Editing a minibinder against a Paraburkholderia DnaJ domain-containing protein

The target is a DnaJ domain-containing protein from Paraburkholderia.

Target sequence: MATLYEKLGVQPSATEDEIKRAYRKAAMRWHPDRNAGSEETARAAFLDIKDAYNILSDPAQRKIYDDVFAQKMRSWEARVQRMERERAEREEAARAAEQAAYAKLLALAMRFADEGYNRDVVFGVLLGQQCEASRAGQIADSVLALHASRQQKSVSPGPVTNNDKSAQAADHASARSDSATATSGSTLGGLWFQFLNGLRF

Starting binder sequence: SEIEEEFSLHKFQVGILRDMLRKSKNPRFRKKLIKTIYKFYTAMRKLVEKAGNKKLEEEAEREEKEFEEEIS

The predicted pose of the binder on its target:
Amino acid sequence: MATLYEKLGVQPSATEDEIKRAYRKAAMRWHPDRNAGSEETARAAFLDIKDAYNILSDPAQRKIYDDVFAQKMRSWEARVQRMERERAEREEAARAAEQAAYAKLLALAMRFADEGYNRDVVFGVLLGQQCEASRAGQIADSVLALHASRQQKSVSPGPVTNNDKSAQAADHASARSDSATATSGSTLGGLWFQFLNGLRF
Amino acid sequence: SEIEEEFSLHKFQVGILRDMLRKSKNPRFRKKLIKTIYKFYTAMRKLVEKAGNKKLEEEAEREEKEFEEEIS
């Protein structure tokens, strides 16, 4: 689907003379005499071109069209950006909730392993927490392997807590995500296409 | 799908024309806009009848009713 300018085959910067010439050219192309055998298609195209010309040929009507179109595109751009931010926030919250849920399951499994319970008991406890069986099996196996490894070492009261947590890593992930999503569709044509196709909705 | 995309496109175009109508005071221009808007609603009805999509049919009817109330 096209703007009124695209329907006439002209640029939005077109002069009144260019618009008139394009209308005459398009009218000739879709005239029923030149489209024998496809007269209904030609008539529909001709009426579509005529409607576009009726609006764009008058400078006052053209200005109103241009202003309304620009306003609609700005509003749509703002809505898209808000929806992208809200989606990113929901995805981040869901990921954080998943990580917290996983950490809770892992801590529970480690506690039972430390108390000397076998793999089957740990697995059953995780299933009792409504954990998927495949995931529960993976957690149980990992925790028991870790526990077996720790039993072969002397227990040290001072575990290393120096982690590689970095604000820089978090900033990089956030900046990349926002940058890649928000700016690639900022052209009028790109935003219009996204809106019309409903690719995000 | 293809029909839903074409419907959404017509709906957006009608939205532009309706906003132009709200901003225009010239009686001749308003008359041209109303005729053009009805052409778009006719195209939307034909599109949804062709597709048999009841959800879009209800949406098209609602949109046209709202327009008729706005201009009454």
């Amino acid at each position: 689907m096209a703007t009124l300018y695209e329907k006439l085959g002209v640029q939005p910067s077109a002069t009144e003379d260019e618009i008139k010439r394009a209308y005459r050219k398009a009218a000739m192309r879709w005239h029923p005499d030149r489209n024998a055998g496809s007269e209904e298609t030609a008539r529909a195209a001709f009426l579509d071109i005529k409607d576009a010309y009726n609006i764009l040929s008058d400078p006052a009507q053209r200005k109103i069209y241009d202003d309304v179109f620009a306003q609609k595109m700005r509003s749509w751009e703002a809505r898209v950006q808000r929806m992208e931010r809200e989606r990113a926030e929901r995805e981040e919250a869901a990921r954080a909730a998943e990580q917290a849920a996983y950490a809770k399951l892992l801590a529970l499994a480690m506690r039972f392993a430390d108390e000397g319970y076998n793999r089957d008991v740990v697995f059953g406890v995780l299933l009792g927490q409504q954990c998927e069986a495949s995931r529960a099996g993976q957690i149980a196996d990992s925790v028991l392997a870790l526990h077996a490894s720790r039993q072969q070492k002397s227990v040290s009261p001072g575990p290393v807590t120096n982690n590689d947590k970095s604000a820089q890593a978090a900033d990089h992930a956030s900046a990349r995500s926002d940058s890649a999503t928000a700016t690639s569709g900022s052209t009028l044509g790109g935003l219009w296409f996204q809106f019309l196709n409903g690719l995000r909705f | 799908s293809e029909i839903e995309e074409e419907f959404s496109l017509h709906k957006f175009q009608v939205g532009i024309l309706r906003d132009m109508l709200r901003k225009s005071k010239n009686p001749r221009f308003r008359k041209k806009l109303i005729k053009t808007i009805y052409k778009f609603y006719t195209a939307m009805r034909k599109l949804v009848e062709k597709a048999g999509n009841k959800k879009l049919e209800e949406e098209a009817e609602r949109e046209e009713k709202e327009f008729e109330e706005e201009i009454s």

All structures and effects described here come from computation, not from experiment.

Problem 1. The starting binder is the first parent, the design to beat. A candidate changes glutamate 5 to glutamine and phenylalanine 12 to valine, both in helix 1. Glu5 has no steady partner, while Phe12 rests against target Lys72 and Phe195. How does it fare?

Solution. It is predicted to bind worse, and the parent stays. The candidate cannot be placed reliably on the target. Valine probably covers too little of the surface the ring occupied, though the two edits are not separated here.

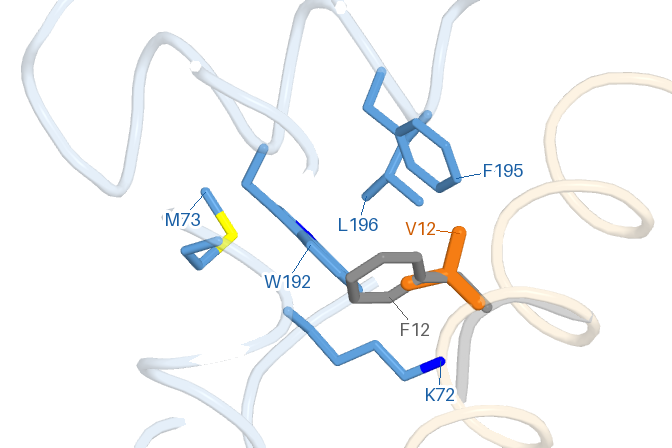
Phenylalanine 12 to valine, laid onto the parent's pose, with the old side chain gray, the new one orange and target residues, including Lys72 and Phe195, blue. The close-ups each come from a single predicted structure, whose polar contacts are dashed; the description keeps to bonds found in a majority of the models.

Problem 2. Binder Lys32, in helix 2, makes no lasting contact. What follows from changing lysine 32 to glutamine?

Solution. Predicted binding is about the same, and the edit is not kept. Gln32 only grazes target Asn54, Ile55 and Gln61, apparently too lightly to matter.

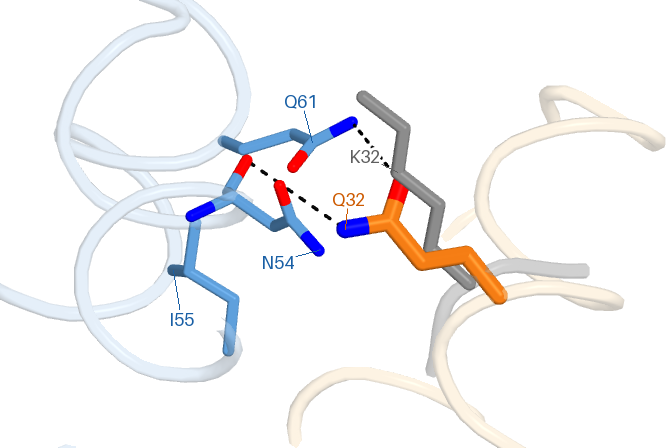
Lysine 32 to glutamine, with target Asn54, Ile55 and Gln61.

Problem 3. Binder Phe12 lies against target Lys72 and Phe195. What is the effect of changing phenylalanine 12 to aspartate?

Solution. The predicted effect is negative, so the parent stays. No dependable binding arrangement emerges. Aspartate could in principle pair with the target's lysine, but a short, charged group is probably a poor substitute for a broad nonpolar ring.

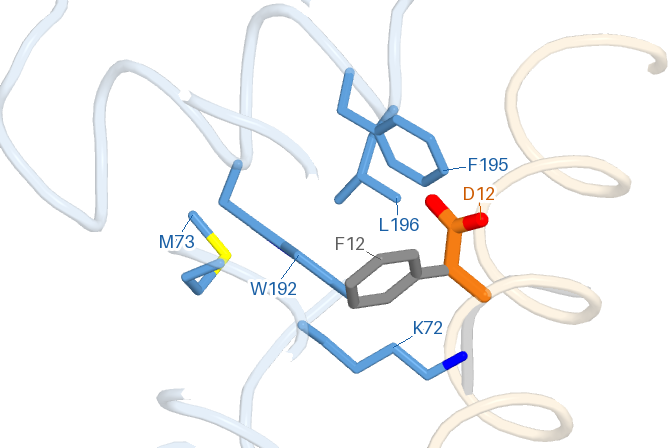
Phenylalanine 12 to aspartate, laid onto the parent's pose, with target Lys72, Trp192 and Phe195.

Problem 4. In helix 1, binder Leu9 touches target Met1, and binder Phe12 meets target Lys72 and Phe195. What happens on changing leucine 9 to serine and phenylalanine 12 to isoleucine?

Solution. The candidate scores below the parent and is dropped. Its position on the target is uncertain. Both edits shrink nonpolar side chains, so either could be responsible.

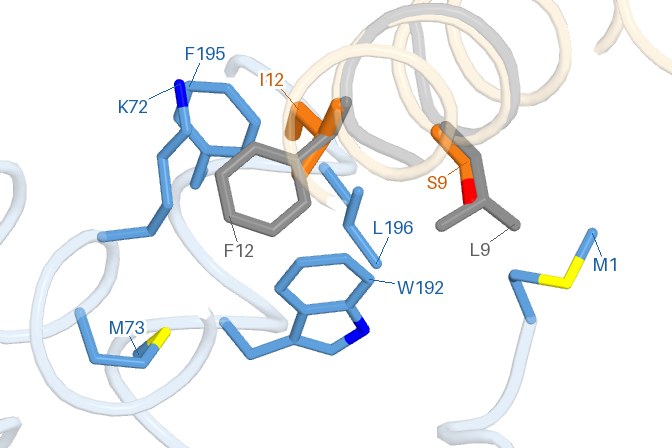
Leucine 9 to serine and phenylalanine 12 to isoleucine, laid onto the parent's pose, with target Met1, Lys72 and Phe195.

Problem 5. Binder Glu5 has no regular partner on the target. Does changing glutamate 5 to threonine matter?

Solution. The candidate scores about level with the parent, which stays. Thr5 finds no steady partner either, suggesting that the charge here contributes little.

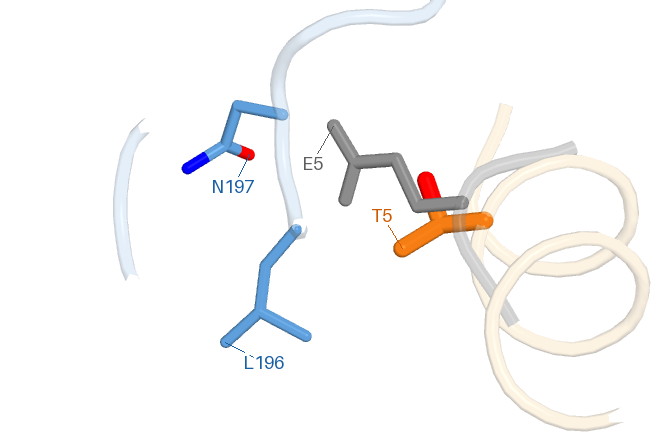
Glutamate 5 to threonine, with target Leu196 and Asn197.

Problem 6. Binder Gln13, in helix 1, brushes target Met1 and Ala2. What comes of changing glutamine 13 to alanine?

Solution. The edit is predicted to impair binding and is discarded. The modelled complex becomes unreliable. Such light contacts do not readily explain this, although alanine may be too short to reach the start of the target chain.

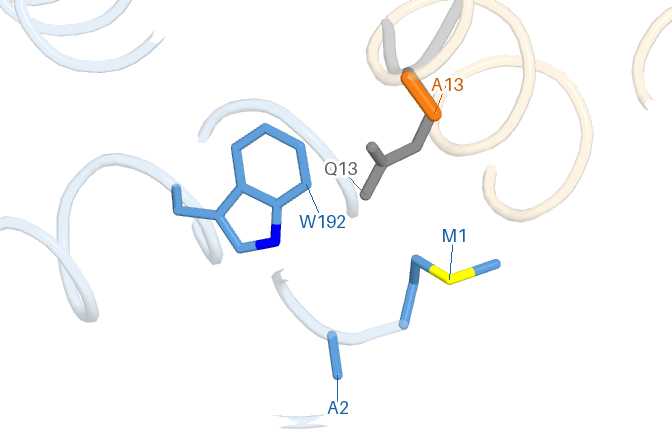
Glutamine 13 to alanine, laid onto the parent's pose, with target Met1, Ala2 and Trp192.

Problem 7. Binder Ile16, in helix 1, sits against target Tyr65, Val68 and Phe69. What does changing isoleucine 16 to proline do?

Solution. The candidate is predicted to bind more weakly, and Ile16 stays. No clear placement is found. Proline lacks the backbone hydrogen used in helical hydrogen bonds, so it probably distorts the helix while also covering less of this hydrophobic patch.

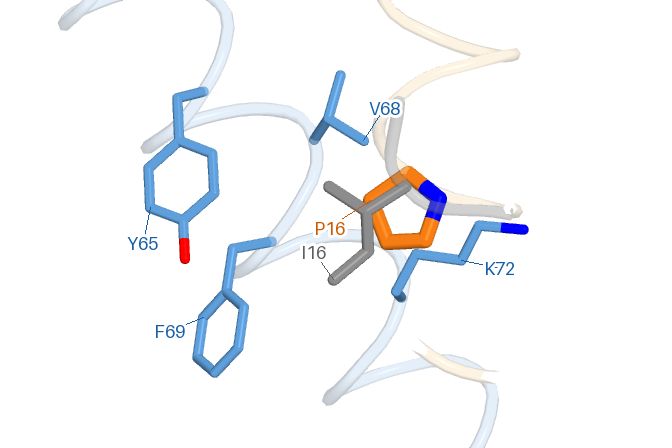
Isoleucine 16 to proline, laid onto the parent's pose, with target Tyr65, Val68 and Phe69.

Problem 8. Binder Phe29, in helix 2, leans on target Gln61. How does changing phenylalanine 29 to threonine turn out?

Solution. The predicted effect is negative, and the edit is left behind. How this candidate sits is unresolved. Threonine is likely too small to replace the ring's contact with the target's glutamine.

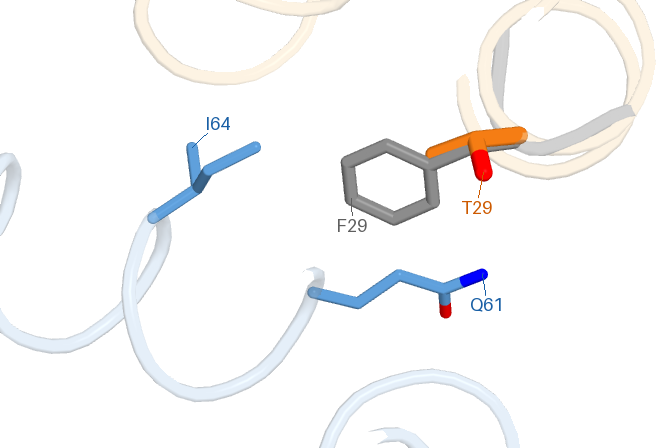
Phenylalanine 29 to threonine, laid onto the parent's pose, with target Gln61 and Ile64.

Problem 9. Binder Lys39, in helix 2, forms a salt bridge with target Asp51. What is the effect of changing lysine 39 to arginine?

Solution. The candidate is predicted to bind far more tightly and becomes the parent. Arg39 keeps the salt bridge and also lies against target Leu47, while binder Asp19 stops packing against target Lys72. Arginine's longer reach and flat, charged end probably let it engage the acid and the neighboring nonpolar surface together.

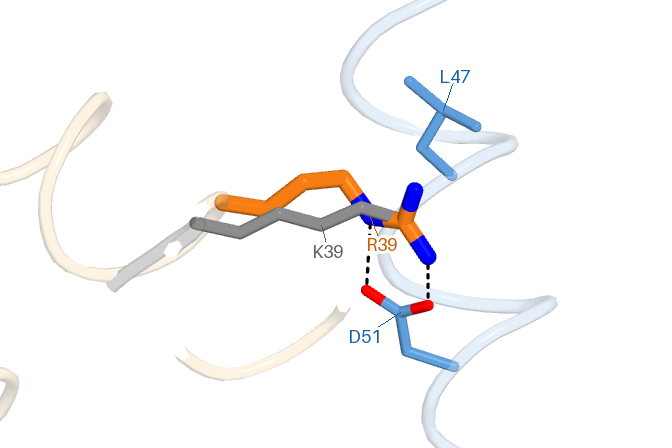
Lysine 39 to arginine, with target Leu47 and Asp51.

Problem 10. In this parent, binder Phe12 contacts target Phe69, Lys72, Met73, Trp192 and Phe195. What follows from changing phenylalanine 12 to glutamate?

Solution. The candidate scores far below the parent and is dropped. It has no trustworthy placement. As with aspartate, the likely cause is trading a ring for a charge in largely hydrophobic surroundings.

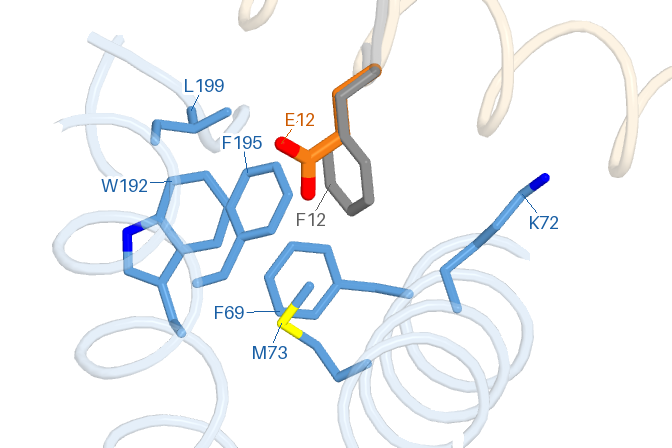
Phenylalanine 12 to glutamate, laid onto the parent's pose, with target Phe69, Lys72, Met73, Trp192 and Phe195.

Problem 11. Binder Thr36, in helix 2, touches target Asp51. What happens on changing threonine 36 to alanine?

Solution. The predicted effect is neutral, and Thr36 stays. Ala36 still touches that aspartate, and binder Ile16, Lys32 and Phe40 gain contacts with target Lys72, Asn54 and Lys7, respectively. The threonine hydroxyl seems dispensable, unless these gains offset its loss.

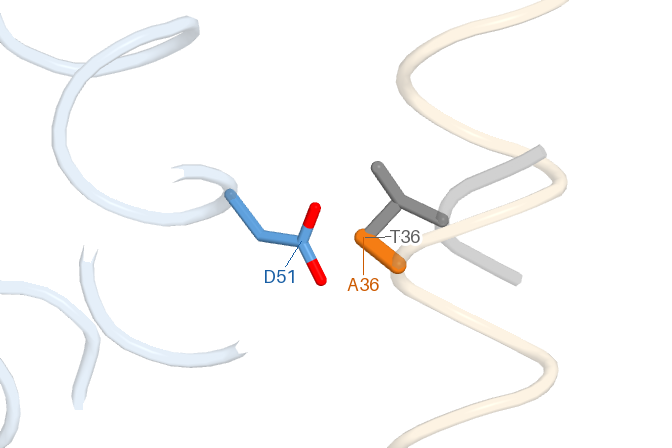
Threonine 36 to alanine, with target Asp51.

Problem 12. Binder Phe29 now rests on target Asp58 and Gln61, while binder Arg39 engages target Leu47 and Asp51. How does changing phenylalanine 29 to tryptophan and arginine 39 to phenylalanine turn out?

Solution. Together the edits are predicted to impair binding greatly, and neither is kept. The bound arrangement is uncertain. Phenylalanine cannot form the salt bridge, which is a plausible cause, but the bulkier tryptophan may also fit poorly.

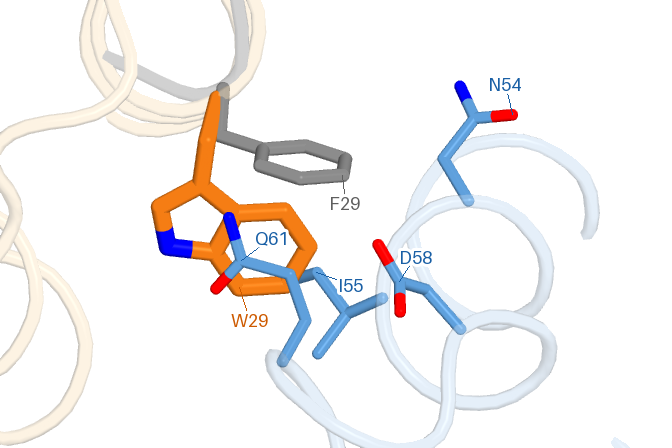
Phenylalanine 29 to tryptophan, laid onto the parent's pose, with target Asn54, Ile55, Asp58 and Gln61.

Problem 13. Binder Ile16 still meets target Tyr65, Val68 and Phe69. What comes of changing isoleucine 16 to leucine?

Solution. The candidate is predicted to bind worse, so the parent stays. Leu16 keeps those partners and adds target Lys72, so the contacts alone do not explain the result. The patch may prefer the shape of isoleucine, which branches closer to the backbone.

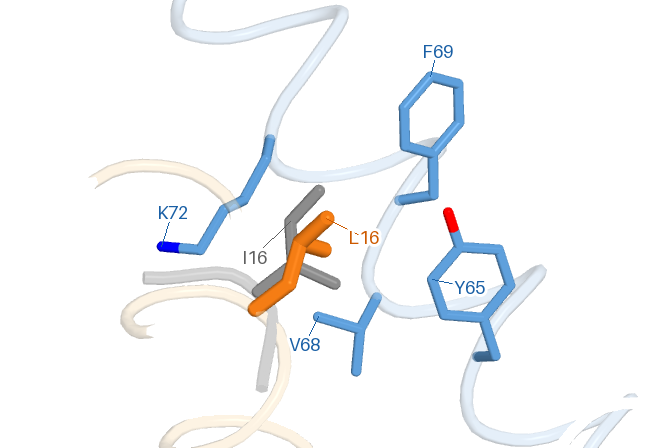
Isoleucine 16 to leucine, with target Tyr65, Val68, Phe69 and Lys72.

Problem 14. With binder Ile16 on the same target patch, what does changing isoleucine 16 to asparagine do?

Solution. The predicted effect is strongly negative, and the edit is discarded. No reliable complex emerges. A polar amide probably pays a price for leaving water that this hydrophobic surface cannot repay.

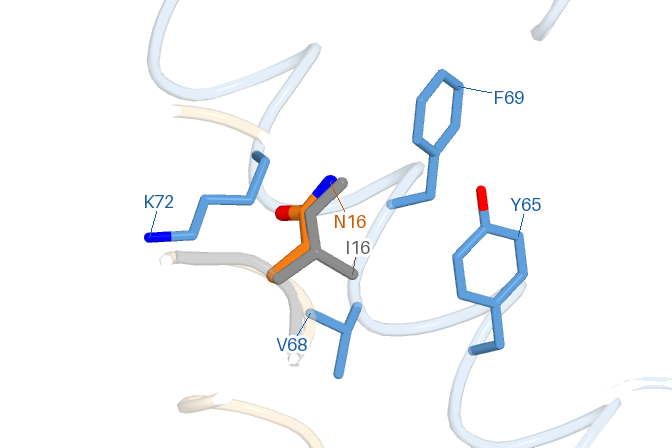
Isoleucine 16 to asparagine, laid onto the parent's pose, with target Tyr65, Val68 and Phe69.

Problem 15. Binder Leu33, in helix 2, only just reaches target Ile55. What is the effect of changing leucine 33 to phenylalanine?

Solution. The candidate scores below the parent, which stays. Phe33 presses against target Ile55 and Gln61. Binder Leu9 and Lys23 gain contacts with target Met1 and Ile64, respectively, and binder Ser24 gains a hydrogen bond to target Gln61. These additions do not account for the decline; perhaps the larger ring strains the fit.

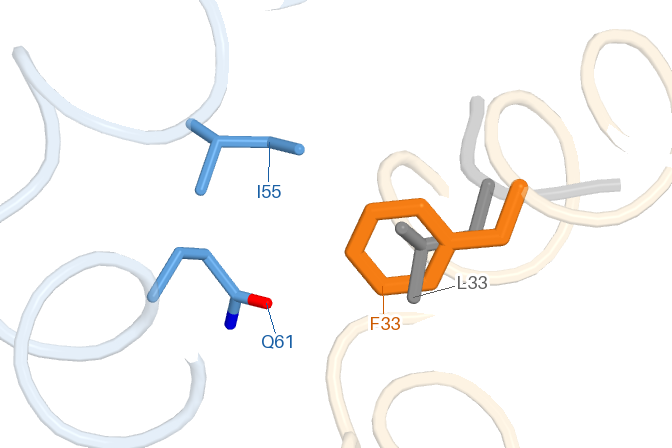
Leucine 33 to phenylalanine, with target Ile55 and Gln61.

Problem 16. Binder Phe40, in helix 2, grazes target Lys7, and binder Glu58, in helix 3, has no steady contact. What happens on changing phenylalanine 40 to lysine and glutamate 58 to lysine?

Solution. The candidate is predicted to bind better and becomes the parent, carrying both edits forward. Lys40 forms a salt bridge with target Asp48, despite lying near the like charge of target Lys7. Binder Lys58 has no lasting partner. The new bridge is the likelier explanation, but neither edit is tested alone.

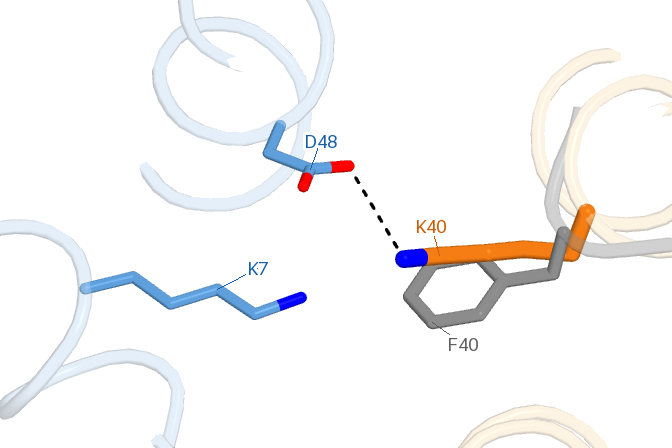
Phenylalanine 40 to lysine, with target Lys7 and Asp48.

Problem 17. Binder Ser8, in helix 1, makes no consistent contact. What follows from changing serine 8 to glutamate?

Solution. Predicted binding is essentially unchanged, and Ser8 stays. Glu8 skims target Leu196 and Leu199, and binder Phe12 gains contact with target Phe195. An acid probably has little to offer these leucines.

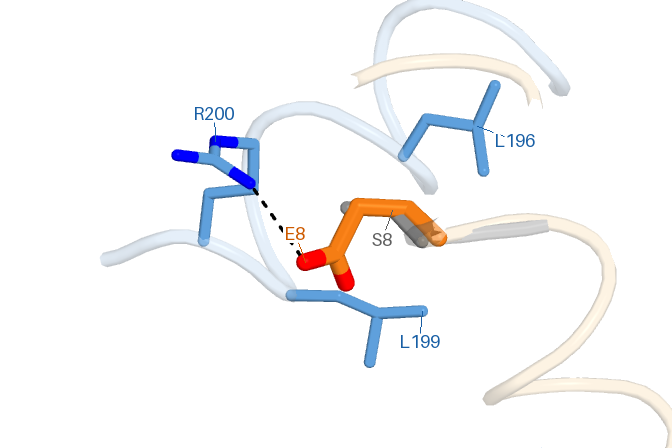
Serine 8 to glutamate, with target Leu196, Leu199 and Arg200.

Problem 18. Binder Ser8 lacks a steady partner, while binder Gln13 now hydrogen-bonds to the backbone of target Met1. How does changing serine 8 to glutamate and glutamine 13 to methionine turn out?

Solution. The candidate scores about the same as the parent and is not adopted. Glu8 brushes target Leu199, and Met13 rests on target Ala2. Binder Glu5 gains contact with target Leu199 and Arg200, and binder Leu9 with target Trp192, while binder Phe12 loses target Phe69. Since Glu8 alone is neutral, methionine's packing may make up for the lost hydrogen bond.

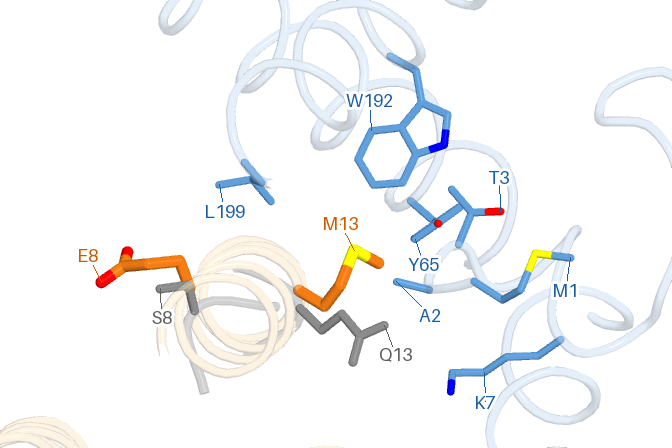
Serine 8 to glutamate and glutamine 13 to methionine, with target Met1, Ala2, Trp192 and Leu199.

The best design overall is the candidate from Problem 16, which combines lysine 39 to arginine, phenylalanine 40 to lysine and glutamate 58 to lysine. It is predicted to bind far better than the starting binder, with a confidently modelled interface.

Final binder sequence: SEIEEEFSLHKFQVGILRDMLRKSKNPRFRKKLIKTIYRKYTAMRKLVEKAGNKKLEKEAEREEKEFEEEIS

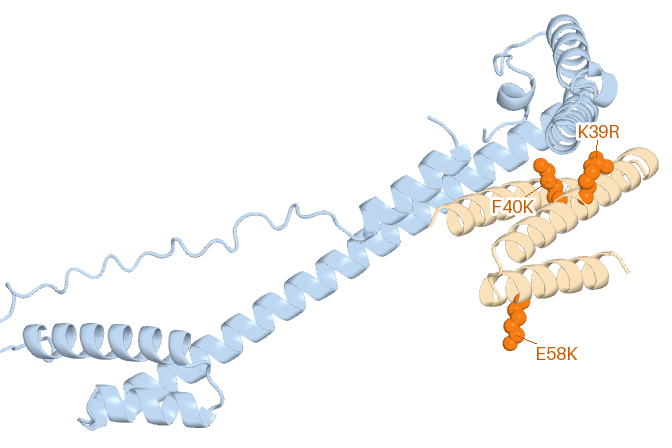
The final complex, with the target pale blue, the binder pale orange and the side chains that differ from the start as orange spheres.

The predictions favor a binder that brings nonpolar side chains on helix 1 and positive charges on helix 2. On helix 1, they favor phenylalanine at position 12, against target Phe69 and Lys72, and isoleucine at 16, against target Tyr65, Val68 and Phe69. Position 13 appears to need a long side chain such as glutamine or methionine. Binder Met20 extends the hydrophobic contact, while binder Asp19, Lys23 and Ser24 make polar links to target Lys72, Gln71 and Gln61, respectively, though no edit tests these positions.

On helix 2, the clearest predicted gain is arginine at 39, which serves target Asp51 and Leu47 together. Phenylalanine is favored at 29, against target Gln61, and lysine at 40 probably helps by pairing with target Asp48. Binder positions 5, 8, 32 and 36 tolerate the single edits tried, without benefit. The predictions disfavor smaller or acidic residues at 12, alanine at 13, threonine at 29, phenylalanine at 33, and proline, asparagine or even leucine at 16. Added contacts alone do not ensure better predicted binding.